Replacing side chains in a minibinder for adenosylcobinamide kinase

The site on this Carboxydocella adenosylcobinamide kinase poses a mixed chemical problem: greasy helix faces lie beside charged side chains and glycine-rich loops. A binder has to cover the nonpolar surface while compensating the polar groups it takes away from water. Nothing here was measured in a lab; the structures and the verdict on each mutant are computed.

Target: MPGEKILVVGGIRSGKSKWAEKLASSDRQVVYIATAQVWDEEMARRVNEHKIRRPSHWQTVEEPQKIACILNELNQWDVQPTVLIDCLTLWVTNLLLSEMNLEKEFADLVQTIKTYQGKVILVSNEVGLGGIASNQLTRTFGDALGTLHQLLGEICNKVYFVWCGIAIDIKKHGERI

Starting binder, 63 residues in four helices: SREERRLLRELIREFRRYSRDPENFIEFLQDPERFLRRNPREFGRLGRAFREYLRRAEELANQ

Predicted structure:
Amino acid sequence: MPGEKILVVGGIRSGKSKWAEKLASSDRQVVYIATAQVWDEEMARRVNEHKIRRPSHWQTVEEPQKIACILNELNQWDVQPTVLIDCLTLWVTNLLLSEMNLEKEFADLVQTIKTYQGKVILVSNEVGLGGIASNQLTRTFGDALGTLHQLLGEICNKVYFVWCGIAIDIKKHGERI
Amino acid sequence: SREERRLLRELIREFRRYSRDPENFIEFLQDPERFLRRNPREFGRLGRAFREYLRRAEELANQ
Repeated sequence: MPGEKILVVGGIRSGKSKWAEKLASSDRQVVYIATAQVWDEEMARRVNEHKIRRPSHWQTVEEPQKIACILNELNQWDVQPTVLIDCLTLWVTNLLLSEMNLEKEFADLVQTIKTYQGKVILVSNEVGLGGIASNQLTRTFGDALGTLHQLLGEICNKVYFVWCGIAIDIKKHGERI
Repeated sequence: SREERRLLRELIREFRRYSRDPENFIEFLQDPERFLRRNPREFGRLGRAFREYLRRAEELANQ
């Protein structure tokens, strides 16, 4: 059986990354994919502080853009590890900065996750519930990220909404539209 | 649209001069004027880029 596909979405300081890490905490092999780009010493220090906080046996991969390629490579292992991707919010901003075709990159990632034999946990931000200003900026980014979330919600076994440090599987308790 | 994404890209590029933390970016999107008021001196360029973005985005909406 293929591993579970899990989307974790939450707001600022919701506890979403902590919940995602907890979902992976008992797994024997975990590959943590960080989509942050490290550009200076202070950012490198902050990234390292987060790395030290995670279990020492997790492998960390820093990959701002080509996360589907990493999944494809890991899928060739004898035993596929759990992959924790933190986070899709940054990934989408990385794609936008590099002038990539979002629709193509989203479709590629979704298909790759579907075929990945291991467990996948994806961390992202909810946009819109916090009173995002009704300007074209927030609509354009919110539309792109929201489209990705809908595509992932279709293929994931679980979709957790994390708010106030509480996680609920909204795919189990919600209705698909 | 491609033009809307281009305007967003320019603003994200400017924002990243000040922070690469996705939580900060989401805070900015939620209330840009409140975010900018935290440090008006430091955020001068970002504020100008955001207001130019707003002007350009309104022009697109009127086409």

Every replacement is made in the binder. The parent is the best design so far, and it stays in place unless a mutant beats it.

1. P22 rests on target C87 and L90, Q30 grazes the target's G130–A133 loop, and Y53 hydrogen-bonds to the backbone of target Q136 and L137. Do P22T, Q30Y and Y53N together favour binding or disfavour it? The prediction disfavours them heavily. No reliable pose emerges, so there are no new contacts to read, and the blame cannot be divided.

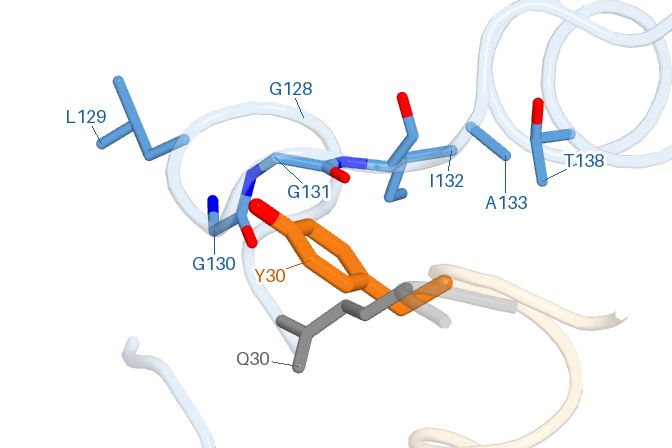
Q30Y laid onto the parent's pose near target G128–A133 and T138, with the old side chain gray, the new one orange and target residues blue. These views use one predicted model apiece and draw its polar contacts as dashes; the text goes by what most predictions agree on, which may be fewer bonds.

2. P32, in helix 3, only brushes target A133 and N135. Might P32A make a weaker binder? Yes, a far weaker one by prediction, again without a dependable pose. Such light contacts do not explain the loss; proline's rigid ring may help shape the binder here.

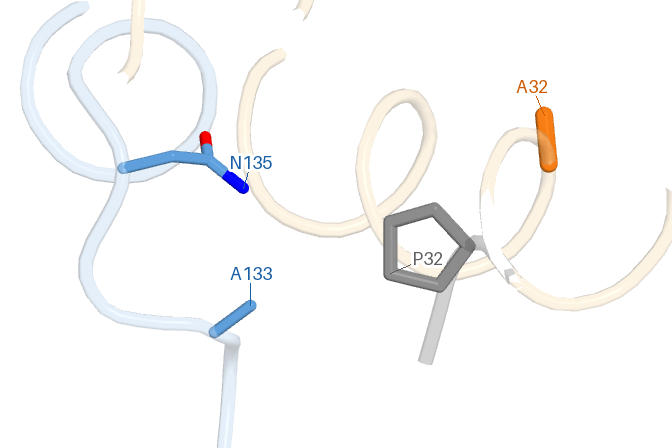
P32A laid onto the parent's pose beside target A133 and N135.

3. A57, in helix 4, sits against target Q136. Which is expected to bind more strongly, A57L or the parent? Neither; they look equivalent. Leucine reaches target R139, but E4 loses its hydrogen bond to target Q136, and L8 and L11 leave target L137. The changes may simply cancel.

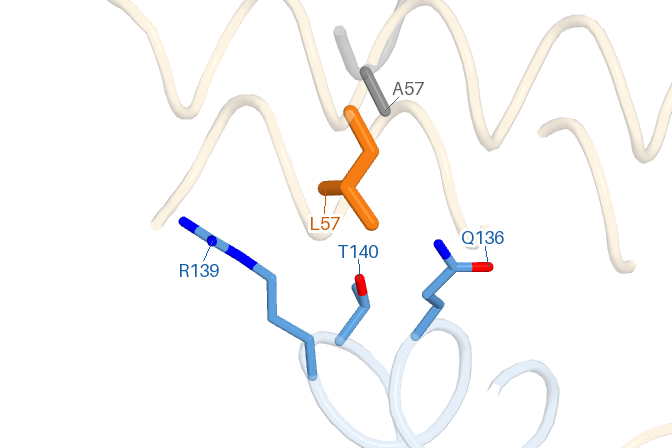
A57L with target Q136, R139 and T140.

4. In helix 1, E4 hydrogen-bonds to target Q136, while R16 bonds to target Q37, T93 and N94 and lies against L97. Do E4H and R16L favour binding? They do in the prediction, and this mutant becomes the parent. H4 meets target T140, L16 contacts target W39 and L97, and E58 gains a bond to the target's Q136 backbone. Either replacement could be responsible.

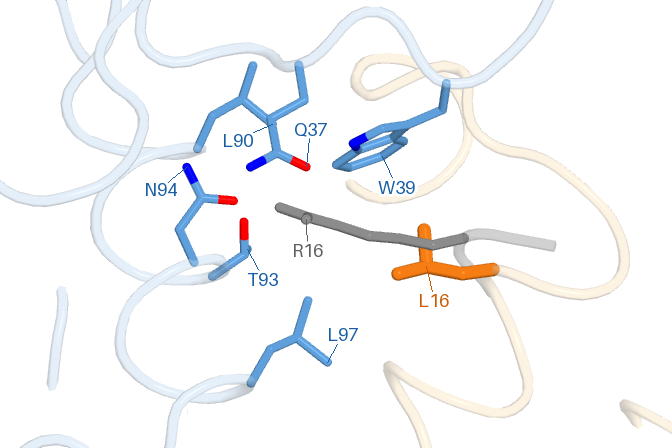
R16L among target Q37, W39, L90, T93, N94 and L97.

5. L16 now leans on target W39 and L97. Would reversing it with L16R weaken binding? No, predicted binding strengthens, and this becomes the parent. Arginine recovers hydrogen bonds to target T93 and N94 while staying against L97, so its polar tip and nonpolar stem probably both count. The only remaining difference from the start is E4H, which therefore earns the net gain.

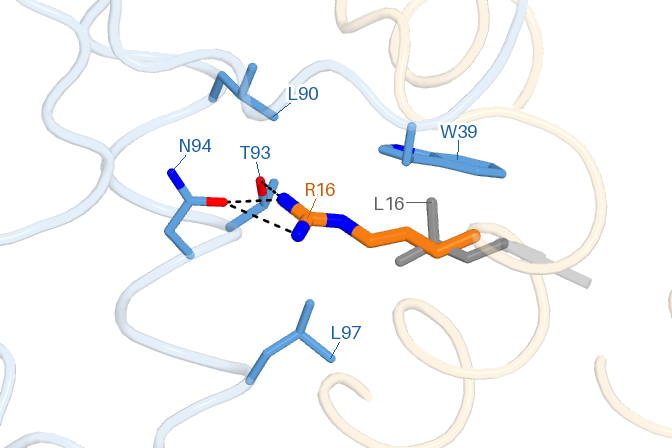
L16R with target W39, L90, T93, N94 and L97.

6. H4 skims target Q136, L137 and T140, and L11 contacts target L137. E23, in helix 2, touches target I12, pairs with target K16, and hydrogen-bonds to target N125 and the target's R13 backbone. How does H4E with L11V and E23D rank against the parent? They look equivalent in the model. E4 regains target Q136, V11 hardly reaches target L137, and D23 keeps all of glutamate's partners. The shorter acid seems adequate, though opposing effects could be hidden.

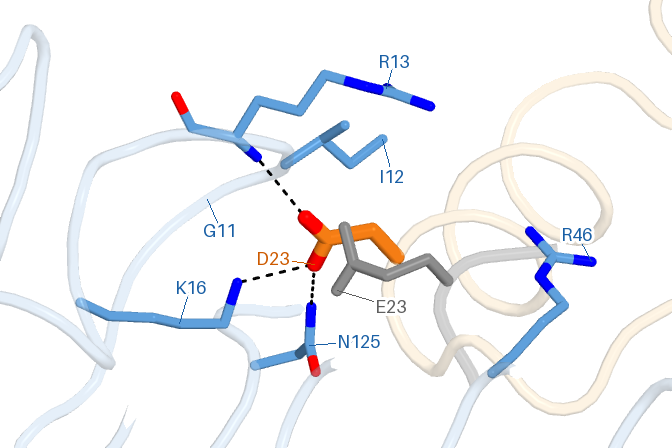
E23D beside target G11, I12, R13, K16, R46 and N125.

7. Loop residue S19 has no steady target partner, and Y53 now only grazes target L137. Do S19I and Y53I help binding or hinder it? They are predicted to hinder it greatly. Neither isoleucine adds a contact, and R16 loses its bonds to target T93 and N94. The damage may be indirect, through the binder's own shape.

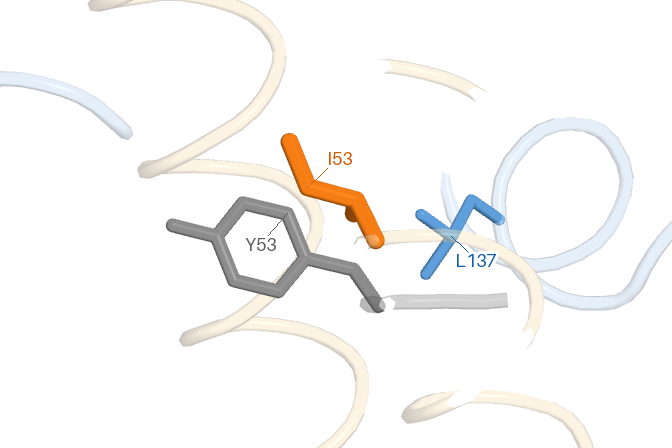
Y53I near target L137.

8. R5 lies against target L102 and forms a salt bridge with E103. Binder R13 brushes target L97, and Q30 contacts target G131 and bonds backbone to backbone with A133. Might R5T, R13M and Q30M weaken binding? Yes, severely, as computed. T5 gives up the salt bridge, M13 settles on target L97, and M30 moves to target N125 and F141. R16 again loses target T93 and N94. The new packing apparently cannot repay the lost polar links.

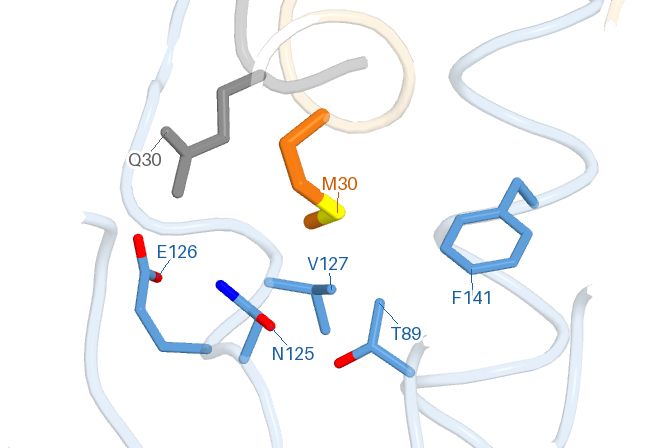
Q30M, with the old binder laid onto the new pose, near target T89, N125, E126, V127 and F141.

9. E23 has its polar partners around target K16, N24 has no steady target contact, and F50 skims target N135 and L137. Which ranks higher, the parent or E23D with N24D and F50Y? The mutant is predicted to bind more strongly, and all three replacements are carried forward. D23 preserves the network, D24 still has no partner, and Y50 hydrogen-bonds to target N135. Tyrosine's added hydroxyl is a plausible cause, but it is not tested alone.

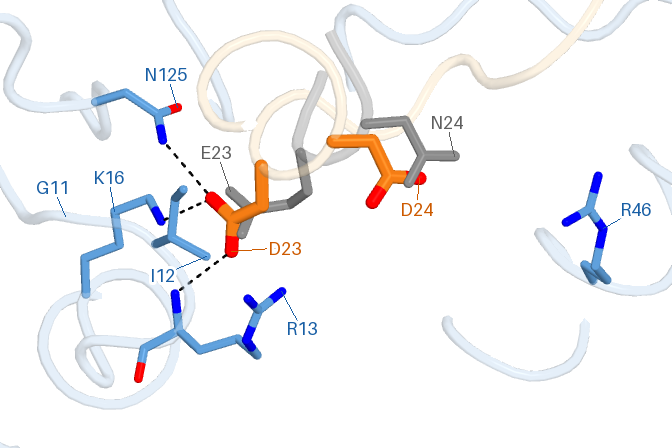
E23D and N24D, with target G11, I12, R13, K16, R46 and N125.

10. L54, in helix 4, covers target N135. Does L54N favour binding or disfavour it? It strongly disfavours predicted binding. Asparagine scarcely reaches target N135, and far away R5 loses target L102 and E103 while L8 loses target F141. Leucine's nonpolar bulk may help seat the whole binder, even though its partner is polar.

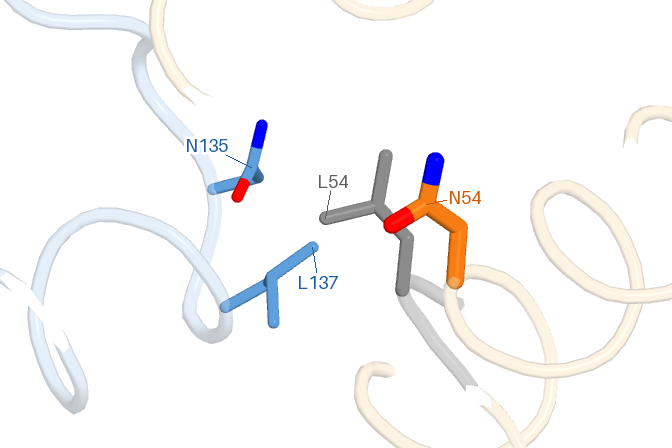
L54N beside target N135 and L137.

11. L7 just reaches target L137, and R9 runs along target L96 and L97 to a salt bridge with E99. Would L7R and R9F make a weaker binder? Much weaker, the model suggests. R7 finds no steady partner, and F9 contacts target W39 and L97 but cannot pair with an acid. R5 also loses target E103, so helix 1 forfeits both salt bridges, a likely part of the cost.

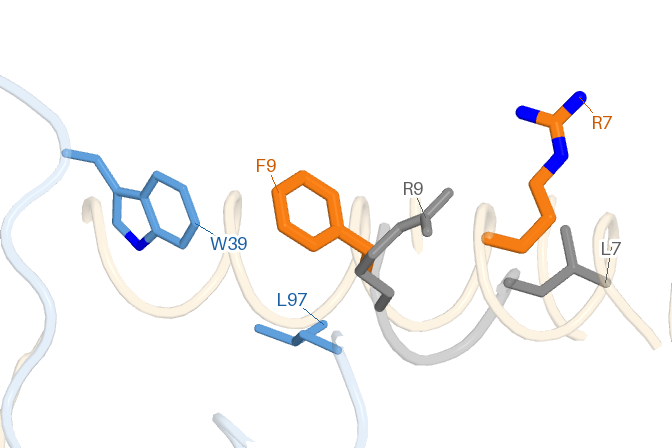
R9F and L7R, with the old binder laid onto the new pose, and target W39 and L97.

12. D23 pairs with target K16 and bonds to target N125 and the target's R13 backbone. Which should bind more strongly, D23T or the parent? The parent, by a wide predicted margin. Threonine merely brushes target I12, the pose shifts, and R16 loses target Q37 and T93. Since glutamate and aspartate both make the network, the carboxylate is probably what matters: it complements lysine's charge and accepts hydrogen bonds.

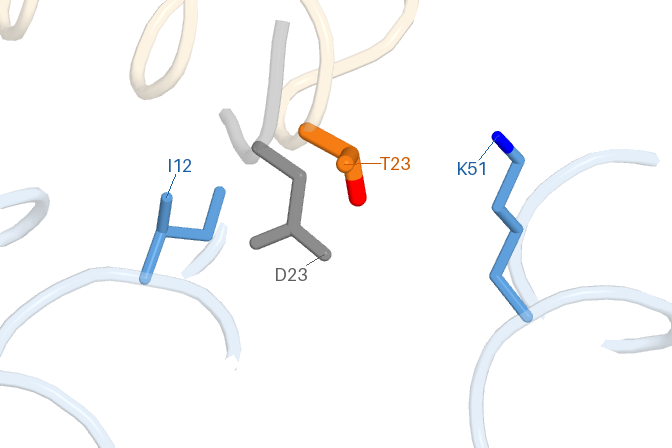
D23T, with the old binder laid onto the new pose, near target I12 and K51.

13. E27 lies on target I12 and pairs with target R13, and E58 bonds to the target's Q136 backbone. Do E27T and E58D favour binding? No, computed binding falls sharply. T27 loses the salt bridge and D58 has no steady partner. Charge, reach or both may matter, as the two losses are not separated.

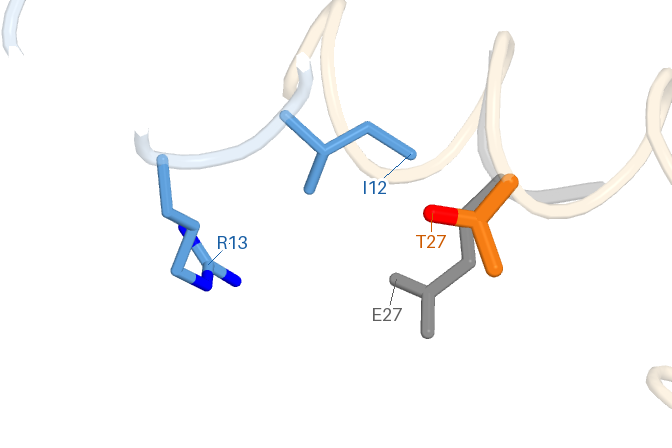
E27T beside target I12 and R13.

14. R16 bonds to target Q37, T93 and N94, Q30 lies along target G130 and G131 with its backbone bonded to A133, and L54 covers target N135. Might R16H, Q30H and L54N weaken binding? Yes, greatly, by prediction. H16 keeps its bond to target T93 but not the others, and H30 and N54 make only faint contact. L54N is already very costly alone, so the histidines cannot be judged.

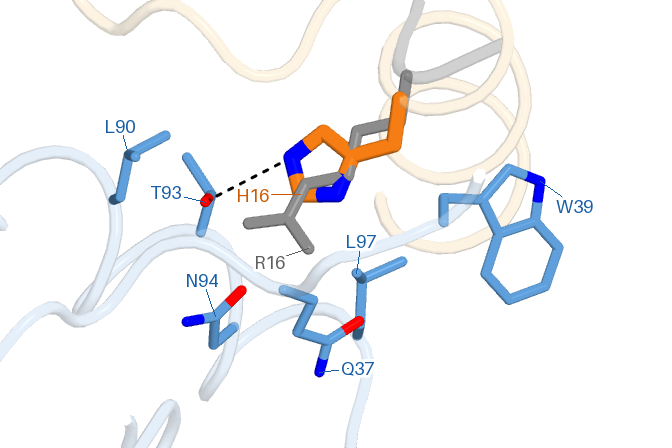
R16H among target Q37, W39, L90, T93, N94 and L97.

15. L8 nestles against target L96, T140 and F141, binder I12 against target T93, L96 and L97, and Y50 bonds to target N135. How does L8I with I12M and Y50F rank against the parent? The parent is predicted to bind far more strongly. I8 trades target L96 and F141 for L137, M12 leaves target L96, and F50 cannot make the hydrogen bond. Side-chain shape may matter as much as greasiness, although the missing hydroxyl could also be responsible.

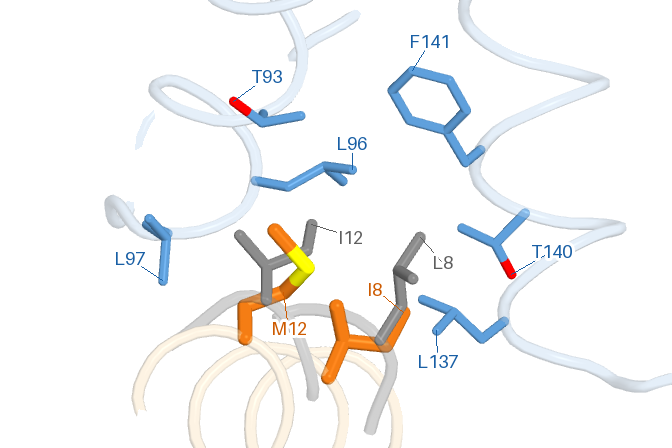
L8I and I12M against target T93, L96, L97, L137, T140 and F141.

16. R5 contacts target L96 and L102 and pairs with E103, while P32 rests on target A133. Do R5F and P32K favour binding or disfavour it? They disfavour it in the model, plainly but less drastically. F5 keeps both leucines and adds target T140, without the salt bridge. K32 has no steady partner, and L29 and Q30 lose their backbone bonds to target A133. Proline may help position that stretch, yet a pose survives with lysine, a contrast with alanine that the contacts leave unexplained.

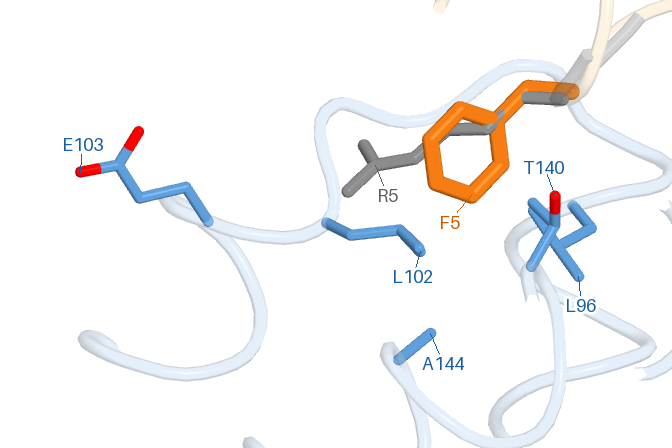
R5F with target L96, L102, E103, T140 and A144.

17. Binder R13 lies on target L97, and P22 fits against target C87, T89 and L90. Would R13H and P22E give a weaker binder? Yes, a far weaker one is predicted. H13 hardly touches target L97, E22 comes close to target D86, and the pose shifts. Repulsion between the two acids is a likely contributor, though it is not isolated.

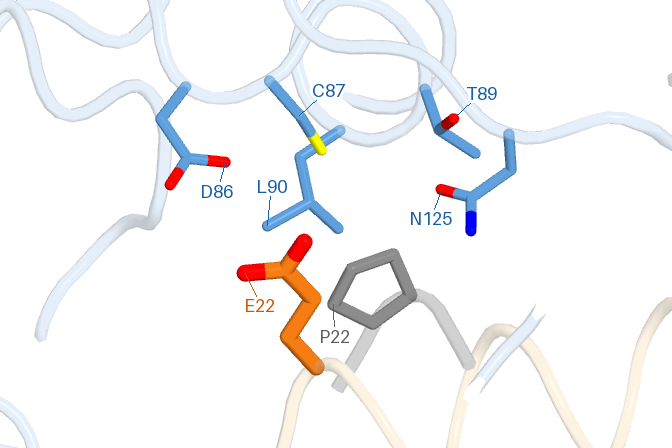
P22E near target D86, C87, T89, L90 and N125.

18. L11 grazes target L137, and L54 covers target N135. Which ranks higher, L11D with L54K or the parent? The parent is expected to bind much more strongly, and the mutant yields no trustworthy pose. Putting charges in place of leucines may disturb the binder's own packing as well as the interface.

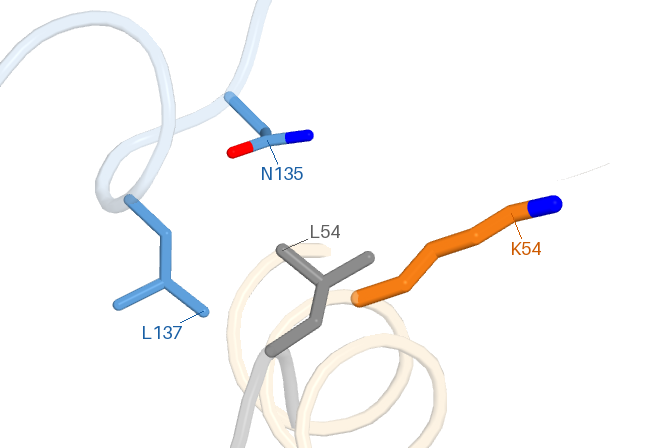
L54K laid onto the parent's pose beside target N135 and L137.

The best design is mutant 9, which carries E4H, E23D, N24D and F50Y. It is predicted to bind far better than the start, with a confidently modelled interface.

Final binder: SREHRRLLRELIREFRRYSRDPDDFIEFLQDPERFLRRNPREFGRLGRAYREYLRRAEELANQ

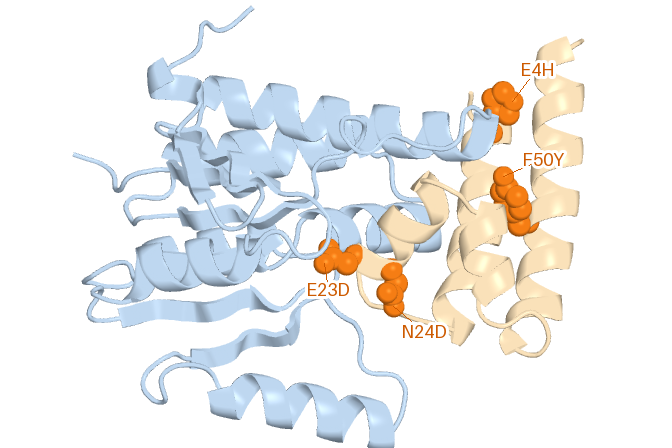
The whole final complex, with the target pale blue, the binder pale orange and the side chains that differ from the start as orange spheres.

What does this target want? The predictions favour a nonpolar centre with well-matched polar partners around it. Binder L8, I12, F25 and L29 cover the patch formed by target T93, L96, L97 and F141, while P22 and I26 pack near target T89.

Single replacements give the clearest preferences: an acid at binder position 23 for target K16 and the neighbouring hydrogen-bond donors, arginine over leucine at 16 for target T93 and N94, leucine over asparagine at 54, and proline over alanine at 32. Histidine improves on glutamate at 4 in the starting design, for reasons the contacts leave unclear. Combined replacements suggest, less firmly, keeping arginines at 5 and 9 for target E103 and E99, glutamate at 27 for target R13, glutamine at 30 along the loop ending at target A133, tyrosine at 50 for target N135, and glutamate at 58 for the target's Q136 backbone.

The predictions argue against trading salt bridges for extra packing, bringing an acid near target D86, or making L54 polar. They also caution against treating a residue as free to change just because it makes little contact with the target.